The site on UPF0122 protein KHZ95_06145, from Eubacteriales, poses a mixed chemical problem. The start of the chain lies beside helices that mingle acids, amides and scattered hydrophobic side chains, so an antibody Fv must cover greasy patches without stranding their polar neighbors. All structures and outcomes here were computed, and none was tested experimentally.

Target: MDKIYHITLLLDFYGELLTEKQRSVMSSYYFDDYSLNEIAEEHSITRQAVQDMIKRTEKLLNQYEEKLMLVDKYLNRKNKVDMALNEIDALINEGNDKLLQVRSLVSGILD

Starting Fv: VH: QVQLQHSGGGLEQPGGSLRISCAASGFTFSDDTMSWVRQAPGKGLQWVSTISPSRRGTHYADSVRGRFTVSRDTSKNMVYLQMNSLRVEDTALYYCVKIYGFILFWGQGTLVTVSS VL: DIQMTQSPATLSVSPGETVTLSCRASQSVASVLAWYRHKAGQAPMILVSGASIRASGAPARFSGSGYGTEFTLTITSLQSEDFAVYYCLQSYDPPLTFGQGTKVEVK

In silico complex, binder last:
């Protein structure tokens, strides 16, 4: 997992704790891949102000995660589910079709 | 258990080309990040290149940018490093490093030797 | 680039002791932090990844902890094979960066 993917998860879990402007700037940068200059133009602020807001918001999101660990817990569950599905798929490929229902239940843990 | 199998190393002349590869066995992950790291004789580890599923795509160390190309075949769970315009200082043991979630998997490496 | 700083540089201890090694990142790497052991003439051995998850094949005496910028590796009951150099590395934001190492040596 790289920083971009991690920040998108932090935004998914904690985005409602941000101001609308923080959420808009972070979404433009991390989801929509806008440059700092493009975001600055859109919000009528300087490139440096955009960069500073992104840095402060990243720090805030990491402070929430350090206390709550919601993303870390999700990724640990996802890793375990992915490992289980990999083993189940191997058995299905060997012809054990009874595992199709088990696969559906296991994949649903992350919903 | 994930294991990383390297191939494609060997001896090459300066200016030559070589492609090394890394295959993951065990788990198949479509969303992982893969990095190439190398260790020259008597030196520490040096980052070479990263390929990730994020929109940032590929990244290269300055020493290899323009000469090396990292790529992946997700259907085969393979990562490649195409090394062109090889130099003597590229001589190293090359490792692939796979990152999924927070978990890191490390290959055993393949030797690339560049000499006249 | 994220700078990784290890302490101490060298640790002189006896077999059977418990030791704690430290690694500090210049900015948050979340939990994307690994520890490896390196012995001369051998490939690096991953001991811990995800800050606290013991790698497959790593002895149970190794444990890691930390989040963000501060991380530790603890080795309980040191064995003869544990006298080596230990490194942390972050793979959160390219380039991957490595600590300078902590040498654990016999007293």
């Amino acid at each position: 997992m790289d920083k971009i993917y991690h920040i998108t998860l932090l935004l998914d879990f904690y985005g409602e704790l941000l101001t609308e402007k923080q959420r808009s700037v972070m979404s433009s940068y991390y989801f929509d891949d806008y440059s700092l200059n493009e975001i600055a133009e859109e919000h009528s602020i300087t490139r440096q102000a955009v960069q500073d807001m992104i840095k402060r918001t990243e720090k805030l999101l990491n402070q929430y995660e350090e206390k709550l660990m919601l993303v870390d817990k999700y990724l640990n569950r996802k890793n375990k589910v992915d490992m289980a599905l990999n083993e189940i798929d191997a058995l299905i490929n060997e012809g054990n079709d009874k595992l199709l229902q088990v696969r559906s239940l296991v994949s649903g843990i992350l919903d | 258990q994930v294991q990383l199998q390297h191939s494609g190393g060997g001896l090459e002349q300066p200016g030559g080309s070589l492609r090394i590869s890394c295959a993951a066995s065990g788990f198949t992950f479509s969303d992982d990040t893969m990095s190439w790291v190398r260790q020259a004789p008597g030196k520490g580890l040096q980052w070479v290149s990263t390929i990730s599923p994020s929109r940032r795509g590929t990244h290269y160390a300055d020493s290899v940018r323009g000469r090396f190309t990292v790529s992946r075949d997700t259907s085969k769970n393979m990562v490649y490093l195409q090394m062109n315009s090889l130099r003597v200082e590229d001589t190293a043991l090359y490792y692939c490093v796979k990152i999924y979630g927070f978990i890191l998997f490390w290959g055993q490496g393949t030797l690339v030797t560049v000499s006249s | 680039d994220i700078q990784m700083t290890q302490s101490p540089a060298t640790l002189s201890v006896s077999p059977g002791e418990t030791v704690t090694l430290s690694c500090r990142a210049s900015q948050s790497v979340a939990s994307v932090l690994a520890w490896y052991r390196h012995k001369a003439g051998q490939a690096p051995m991953i001991l811990v990844s995800g800050a606290s998850i013991r790698a497959s094949g790593a002895p149970a005496r190794f444990s890691g902890s930390g989040y963000g910028t501060e991380f530790t590796l603890t080795i309980t009951s040191l064995q003869s094979e544990d006298f080596a150099v230990y490194y942390c590395l972050q793979s959160y934001d390219p380039p991957l960066t490595f600590g300078q190492g902590t040498k654990v040596e016999v007293k």

Residues are numbered sequentially along each chain. Antibody residues are labeled heavy-chain or light-chain, and the contact partners named for them belong to the target.

## Design 1: two CDR1 positions

Heavy-chain F27L with light-chain S28D was strongly disfavored by the calculation. Heavy-chain F27 had no lasting target contact and light-chain S28 only grazed N62, yet the variant could not be placed reliably. Those sparse contacts do not explain the loss.

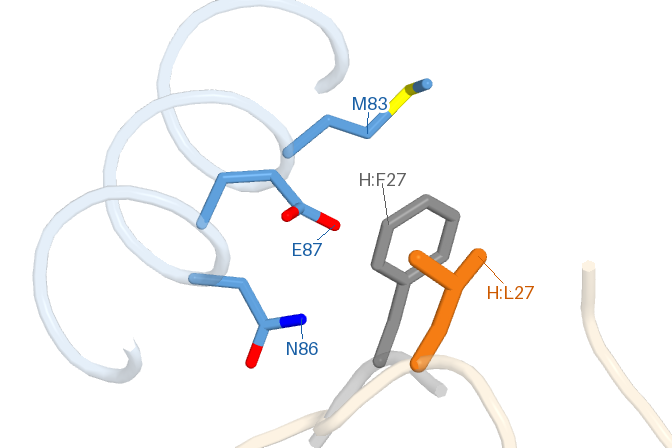
Heavy-chain F27L, overlaid on the earlier pose near target M83, N86 and E87, with the old side chain gray, the new one orange and the target blue. Dashes in these pictures mark polar contacts in a single prediction; only those that persist from model to model count as bonds in the text.

## Design 2: both CDR3 loops

The calculation strongly disfavored heavy-chain Y100E/light-chain Y92L, which had no dependable binding mode. Heavy-chain Y100 had hydrogen-bonded to K78 and D82. Light-chain Y92 had rested against K3 and H6, hydrogen-bonding to H6 and, backbone to backbone, to K3. Either substitution could have been responsible.

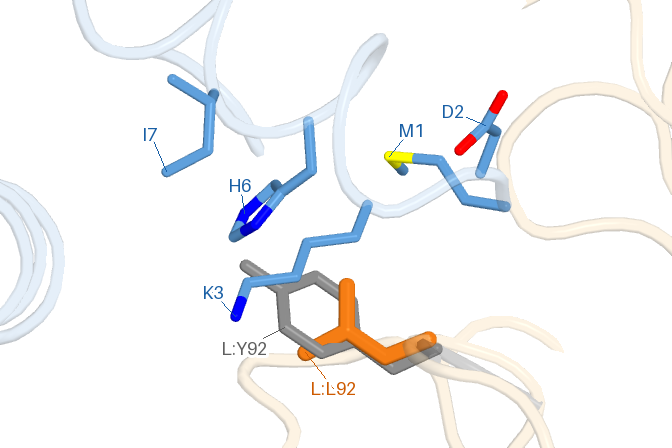
Light-chain Y92L with target M1, D2, K3, H6 and I7.

## Design 3: an acid in CDR-L3

Light-chain Y92D alone was also heavily disfavored, leaving the placement uncertain. Aspartate might pair with a lysine such as target K3, but it probably could not replace the ring's broad contact with K3 and H6.

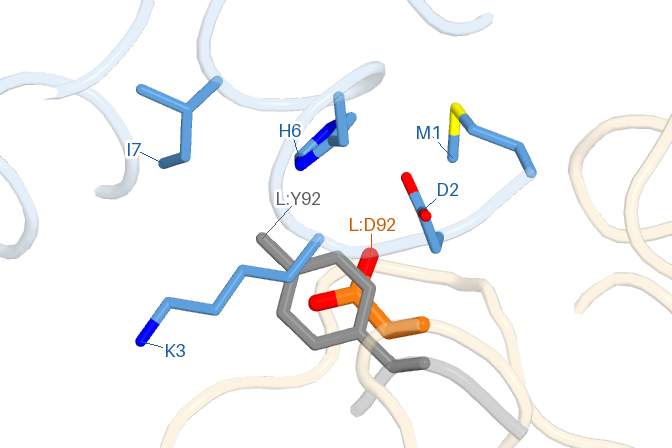
Light-chain Y92D, overlaid on the earlier pose beside target K3, H6 and I7.

## Design 4: leucine in CDR-H3

Heavy-chain F102L was favored and became the current lead. Phenylalanine had lain against M1, H6, D72 and L75, whereas leucine kept only L75. A smaller hydrophobic side chain may have fitted this partly polar spot more comfortably, despite touching less.

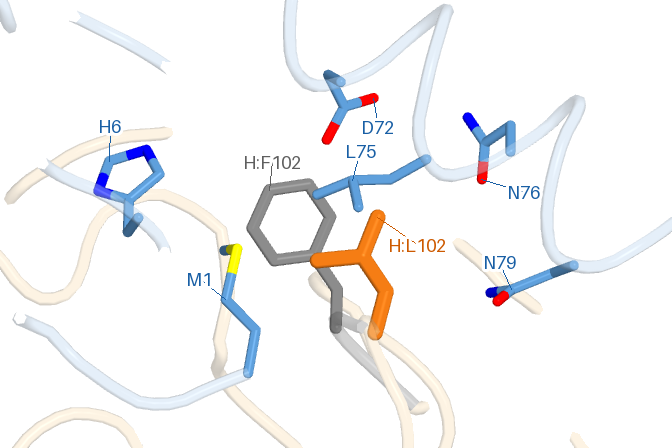
Heavy-chain F102L among target M1, H6, D72 and L75.

## Design 5: lysine in CDR-H3

Heavy-chain Y100K was disfavored. Tyrosine's hydrogen bond to D82 gave way to a glancing contact, so opposite charges did not deliver a salt bridge. Heavy-chain R55 gained a hydrogen bond to the Y29 backbone, but light-chain Y67 lost its own to N62.

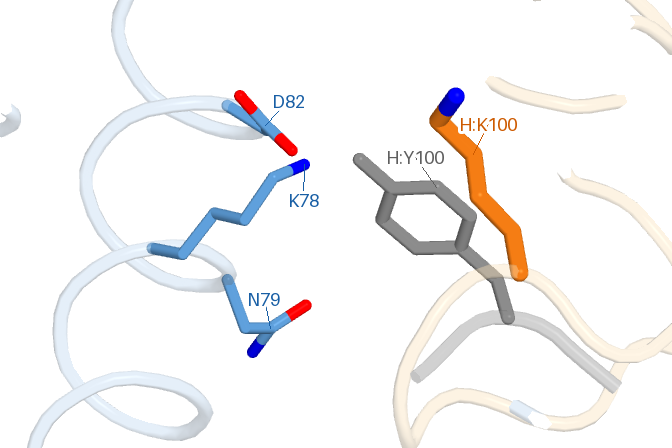
Heavy-chain Y100K near target K78, N79 and D82.

## Design 6: a ring in CDR-L3

The calculation favored light-chain L96Y, which joined heavy-chain F102L in the current lead. Leucine had made no consistent contact and tyrosine merely brushed D2, but the antibody shifted. Heavy-chain T33 gained a hydrogen bond to D2, and heavy-chain I99 and L102 settled against M1, while light-chain Y92 lost its backbone bond to K3. The benefit was probably indirect, through a better seat around the target's N-terminus.

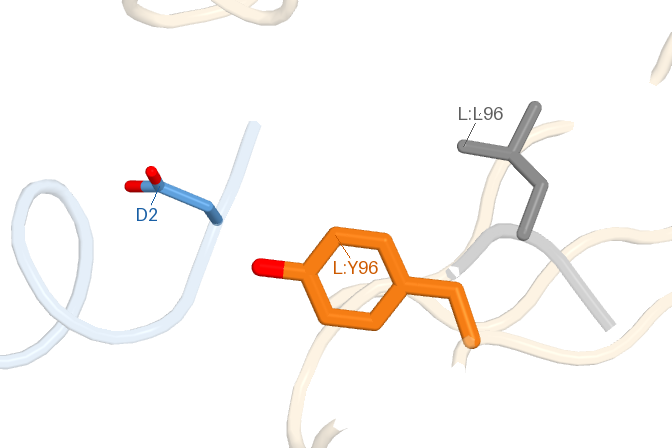
Light-chain L96Y beside target D2.

## Design 7: leucine in CDR-L3

Light-chain Y92L, now on its own, was disfavored. In the current lead, tyrosine leaned on K3 and hydrogen-bonded to N62, and leucine preserved only the K3 contact. Heavy-chain G101 switched its backbone bond from M1 to D2, and light-chain S49 bonded to the M1 backbone, but heavy-chain T33 and I99 lost their new contacts.

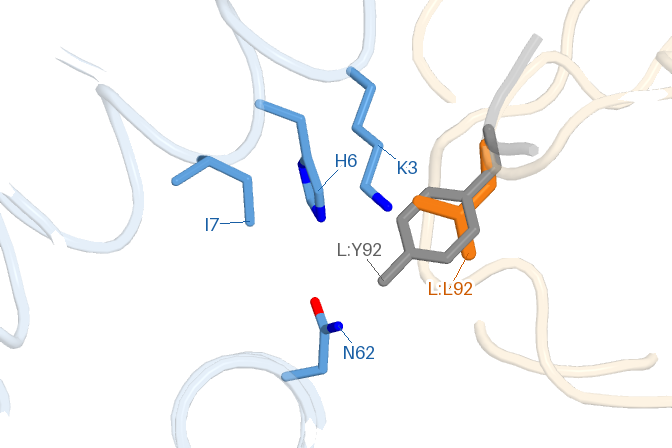
Light-chain Y92L with target K3, H6, I7 and N62.

## Design 8: a framework serine

Light-chain S49Q left the prediction essentially unchanged and was not kept. Serine and the longer glutamine both only skimmed M1. Heavy-chain R55 lost a salt bridge with D33, apparently at little net cost.

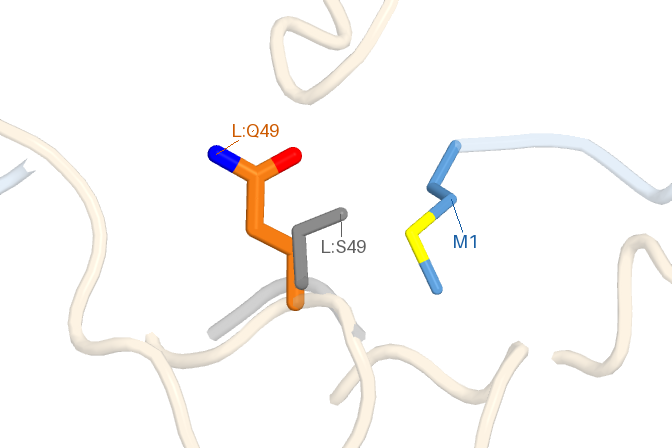
Light-chain S49Q beside target M1.

## Design 9: leucine in CDR-H2

Heavy-chain R56L was sharply disfavored, and no trustworthy complex emerged. Arginine had lain against I4, seemingly a natural partner for leucine. However, arginine offers a long hydrocarbon stem and a charged tip, and its reach or charge may have mattered.

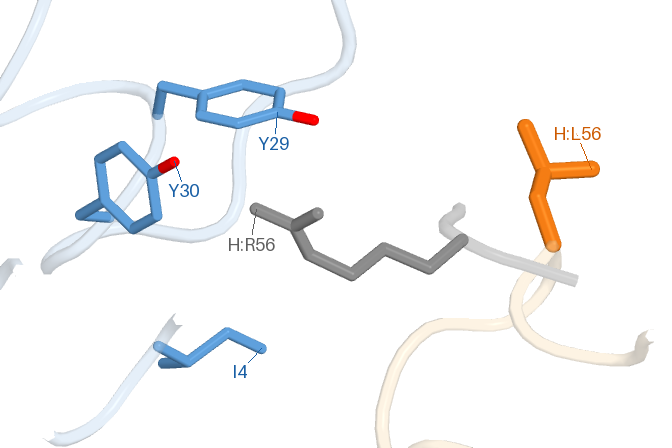
Heavy-chain R56L, overlaid on the earlier pose near target I4, Y29 and Y30.

## Design 10: two light-chain loops

Light-chain V32P/Y92L was strongly disfavored, with no reliable placement. Valine had nestled against M1, D2 and H6, while tyrosine engaged K3 and N62. Y92L alone had cost less, which suggests that proline added damage, perhaps by distorting CDR-L1.

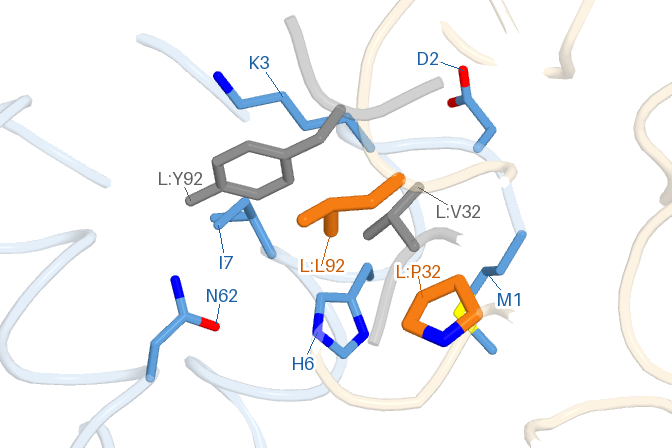
Light-chain V32P/Y92L with target M1, D2, K3, H6 and N62.

## Design 11: a serine in CDR-L3

The calculation disfavored light-chain S91Y. Serine had hydrogen-bonded to the M1 backbone, but tyrosine hardly reached M1, and the antibody moved. Heavy-chain F27 met N86 and heavy-chain Y100 bonded to K78 and D82, while heavy-chain T33 lost D2 and heavy-chain I99 and L102 lost M1. These helix contacts seemingly could not repay a looser hold on the N-terminus.

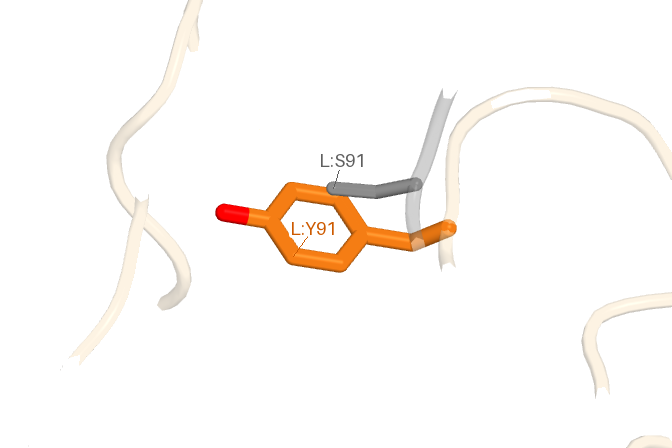
Light-chain S91Y, with the old binder overlaid on the new pose and no target residue near enough to draw.

## Design 12: a change in each CDR3

Heavy-chain I103A/light-chain P94D was favored, and both substitutions entered the current lead. Neither position touched the target consistently, before or after. Altered loop shape or charge is possible, but the contacts neither explain the gain nor show which substitution produced it.

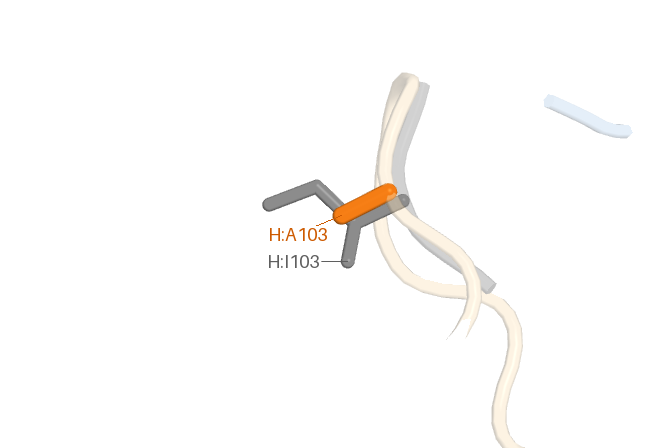
Heavy-chain I103A, with no target residue near enough to draw.

## Design 13: removing a hydroxyl

Light-chain Y92F was disfavored by the calculation. Tyrosine's packing against K3 and hydrogen bond to N62 both faded to slight contacts. Light-chain Y67 also lost its bond to N62, although heavy-chain R56 picked up Y29. The hydroxyl thus appeared to matter, probably by anchoring the ring.

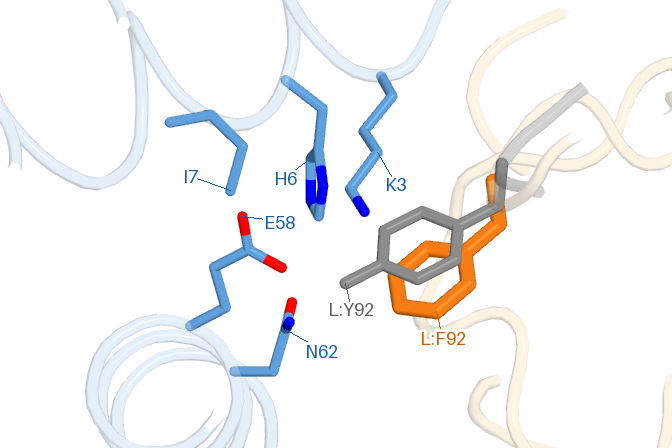
Light-chain Y92F with target K3, H6, E58 and N62.

## Design 14: lysine revisited

Heavy-chain Y100K was neither favored nor disfavored this time, and the current lead stayed. Neither tyrosine nor lysine now held a target contact. The same substitution may have been costly earlier because there was still a bond to D82 to lose.

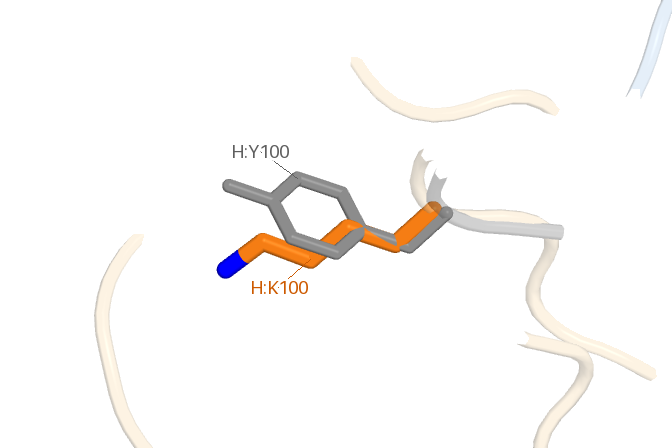
Heavy-chain Y100K, with no target residue in drawing range.

## Design 15: smaller side chains in CDR-L1

The calculation strongly disfavored light-chain A30G/V32A and found no convincing complex. Alanine had touched H6, and valine M1, D2 and H6. Trimming both probably removed a close-fitting hydrophobic surface, though their separate effects are unknown.

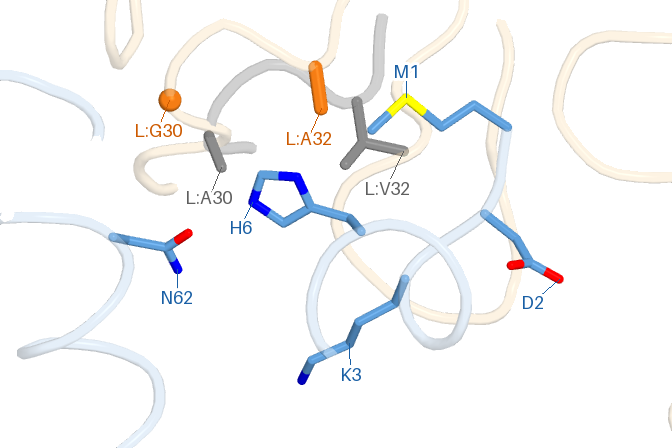
Light-chain A30G/V32A, overlaid on the earlier pose near target M1, D2 and H6.

## Design 16: both CDR2 loops

Heavy-chain R55Y/light-chain I53K was heavily disfavored and left the binding mode unresolved. Arginine had only grazed D33 and Y34, whereas isoleucine had sat against L75, N76 and N79. Putting a charge on that helix face is a plausible cause, but the arginine substitution cannot be excluded.

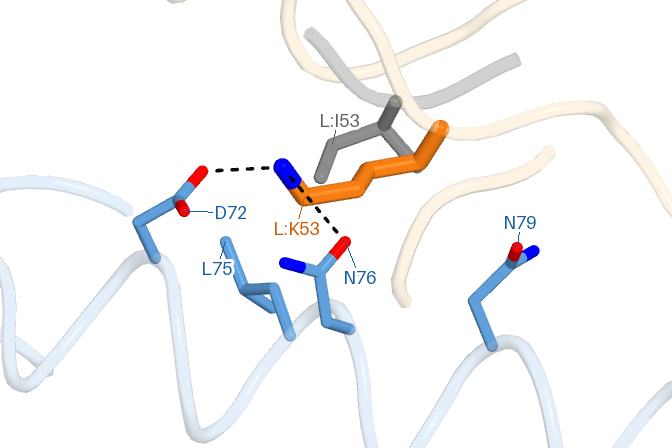
Light-chain I53K with target D72, L75, N76 and N79.

## What the target wants

Design 12 was the best overall, carrying heavy-chain F102L/I103A and light-chain P94D/L96Y. The calculation favored it strongly over the start and modelled its interface with confidence.

Final Fv: VH: QVQLQHSGGGLEQPGGSLRISCAASGFTFSDDTMSWVRQAPGKGLQWVSTISPSRRGTHYADSVRGRFTVSRDTSKNMVYLQMNSLRVEDTALYYCVKIYGLALFWGQGTLVTVSS VL: DIQMTQSPATLSVSPGETVTLSCRASQSVASVLAWYRHKAGQAPMILVSGASIRASGAPARFSGSGYGTEFTLTITSLQSEDFAVYYCLQSYDDPYTFGQGTKVEVK

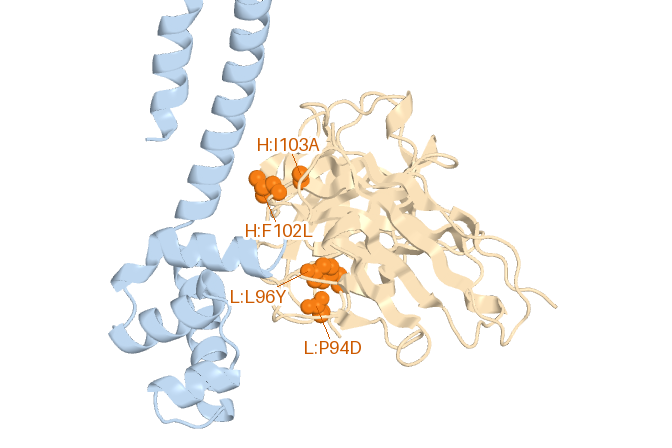
The final complex, with the target pale blue, the antibody pale orange and the substituted side chains as orange spheres.

The predictions favor enclosing the target's N-terminus with aliphatic side chains and hydrogen bonds to its backbone. Heavy-chain I99 and L102 and light-chain V32 surrounded M1, while heavy-chain G101 and the small light-chain S91 bonded to its backbone. Light-chain A30 and V32 covered H6, and light-chain D93 formed a salt bridge with K3. Light-chain Y96 seemed to help position this arrangement.

Around that center, the predictions favor tyrosine at light-chain 92, spanning K3 and N62, arginine at heavy-chain 56 against I4, and leucine over phenylalanine at heavy-chain 102 against L75. The final model also used light-chain I53 against L75, light-chain S52 bonding to D72 and N76, and the framework's light-chain Y67 bonding to N62 and lying across E65, E66 and M69.

The predictions argue against bulk at light-chain 91, losing the tyrosine at light-chain 92 and, less certainly, shrinking or adding proline to the CDR-L1 contact surface. They also caution against choosing a charge just because an opposite one lies nearby, since neither aspartate near target K3 nor lysine near target D82 was favored.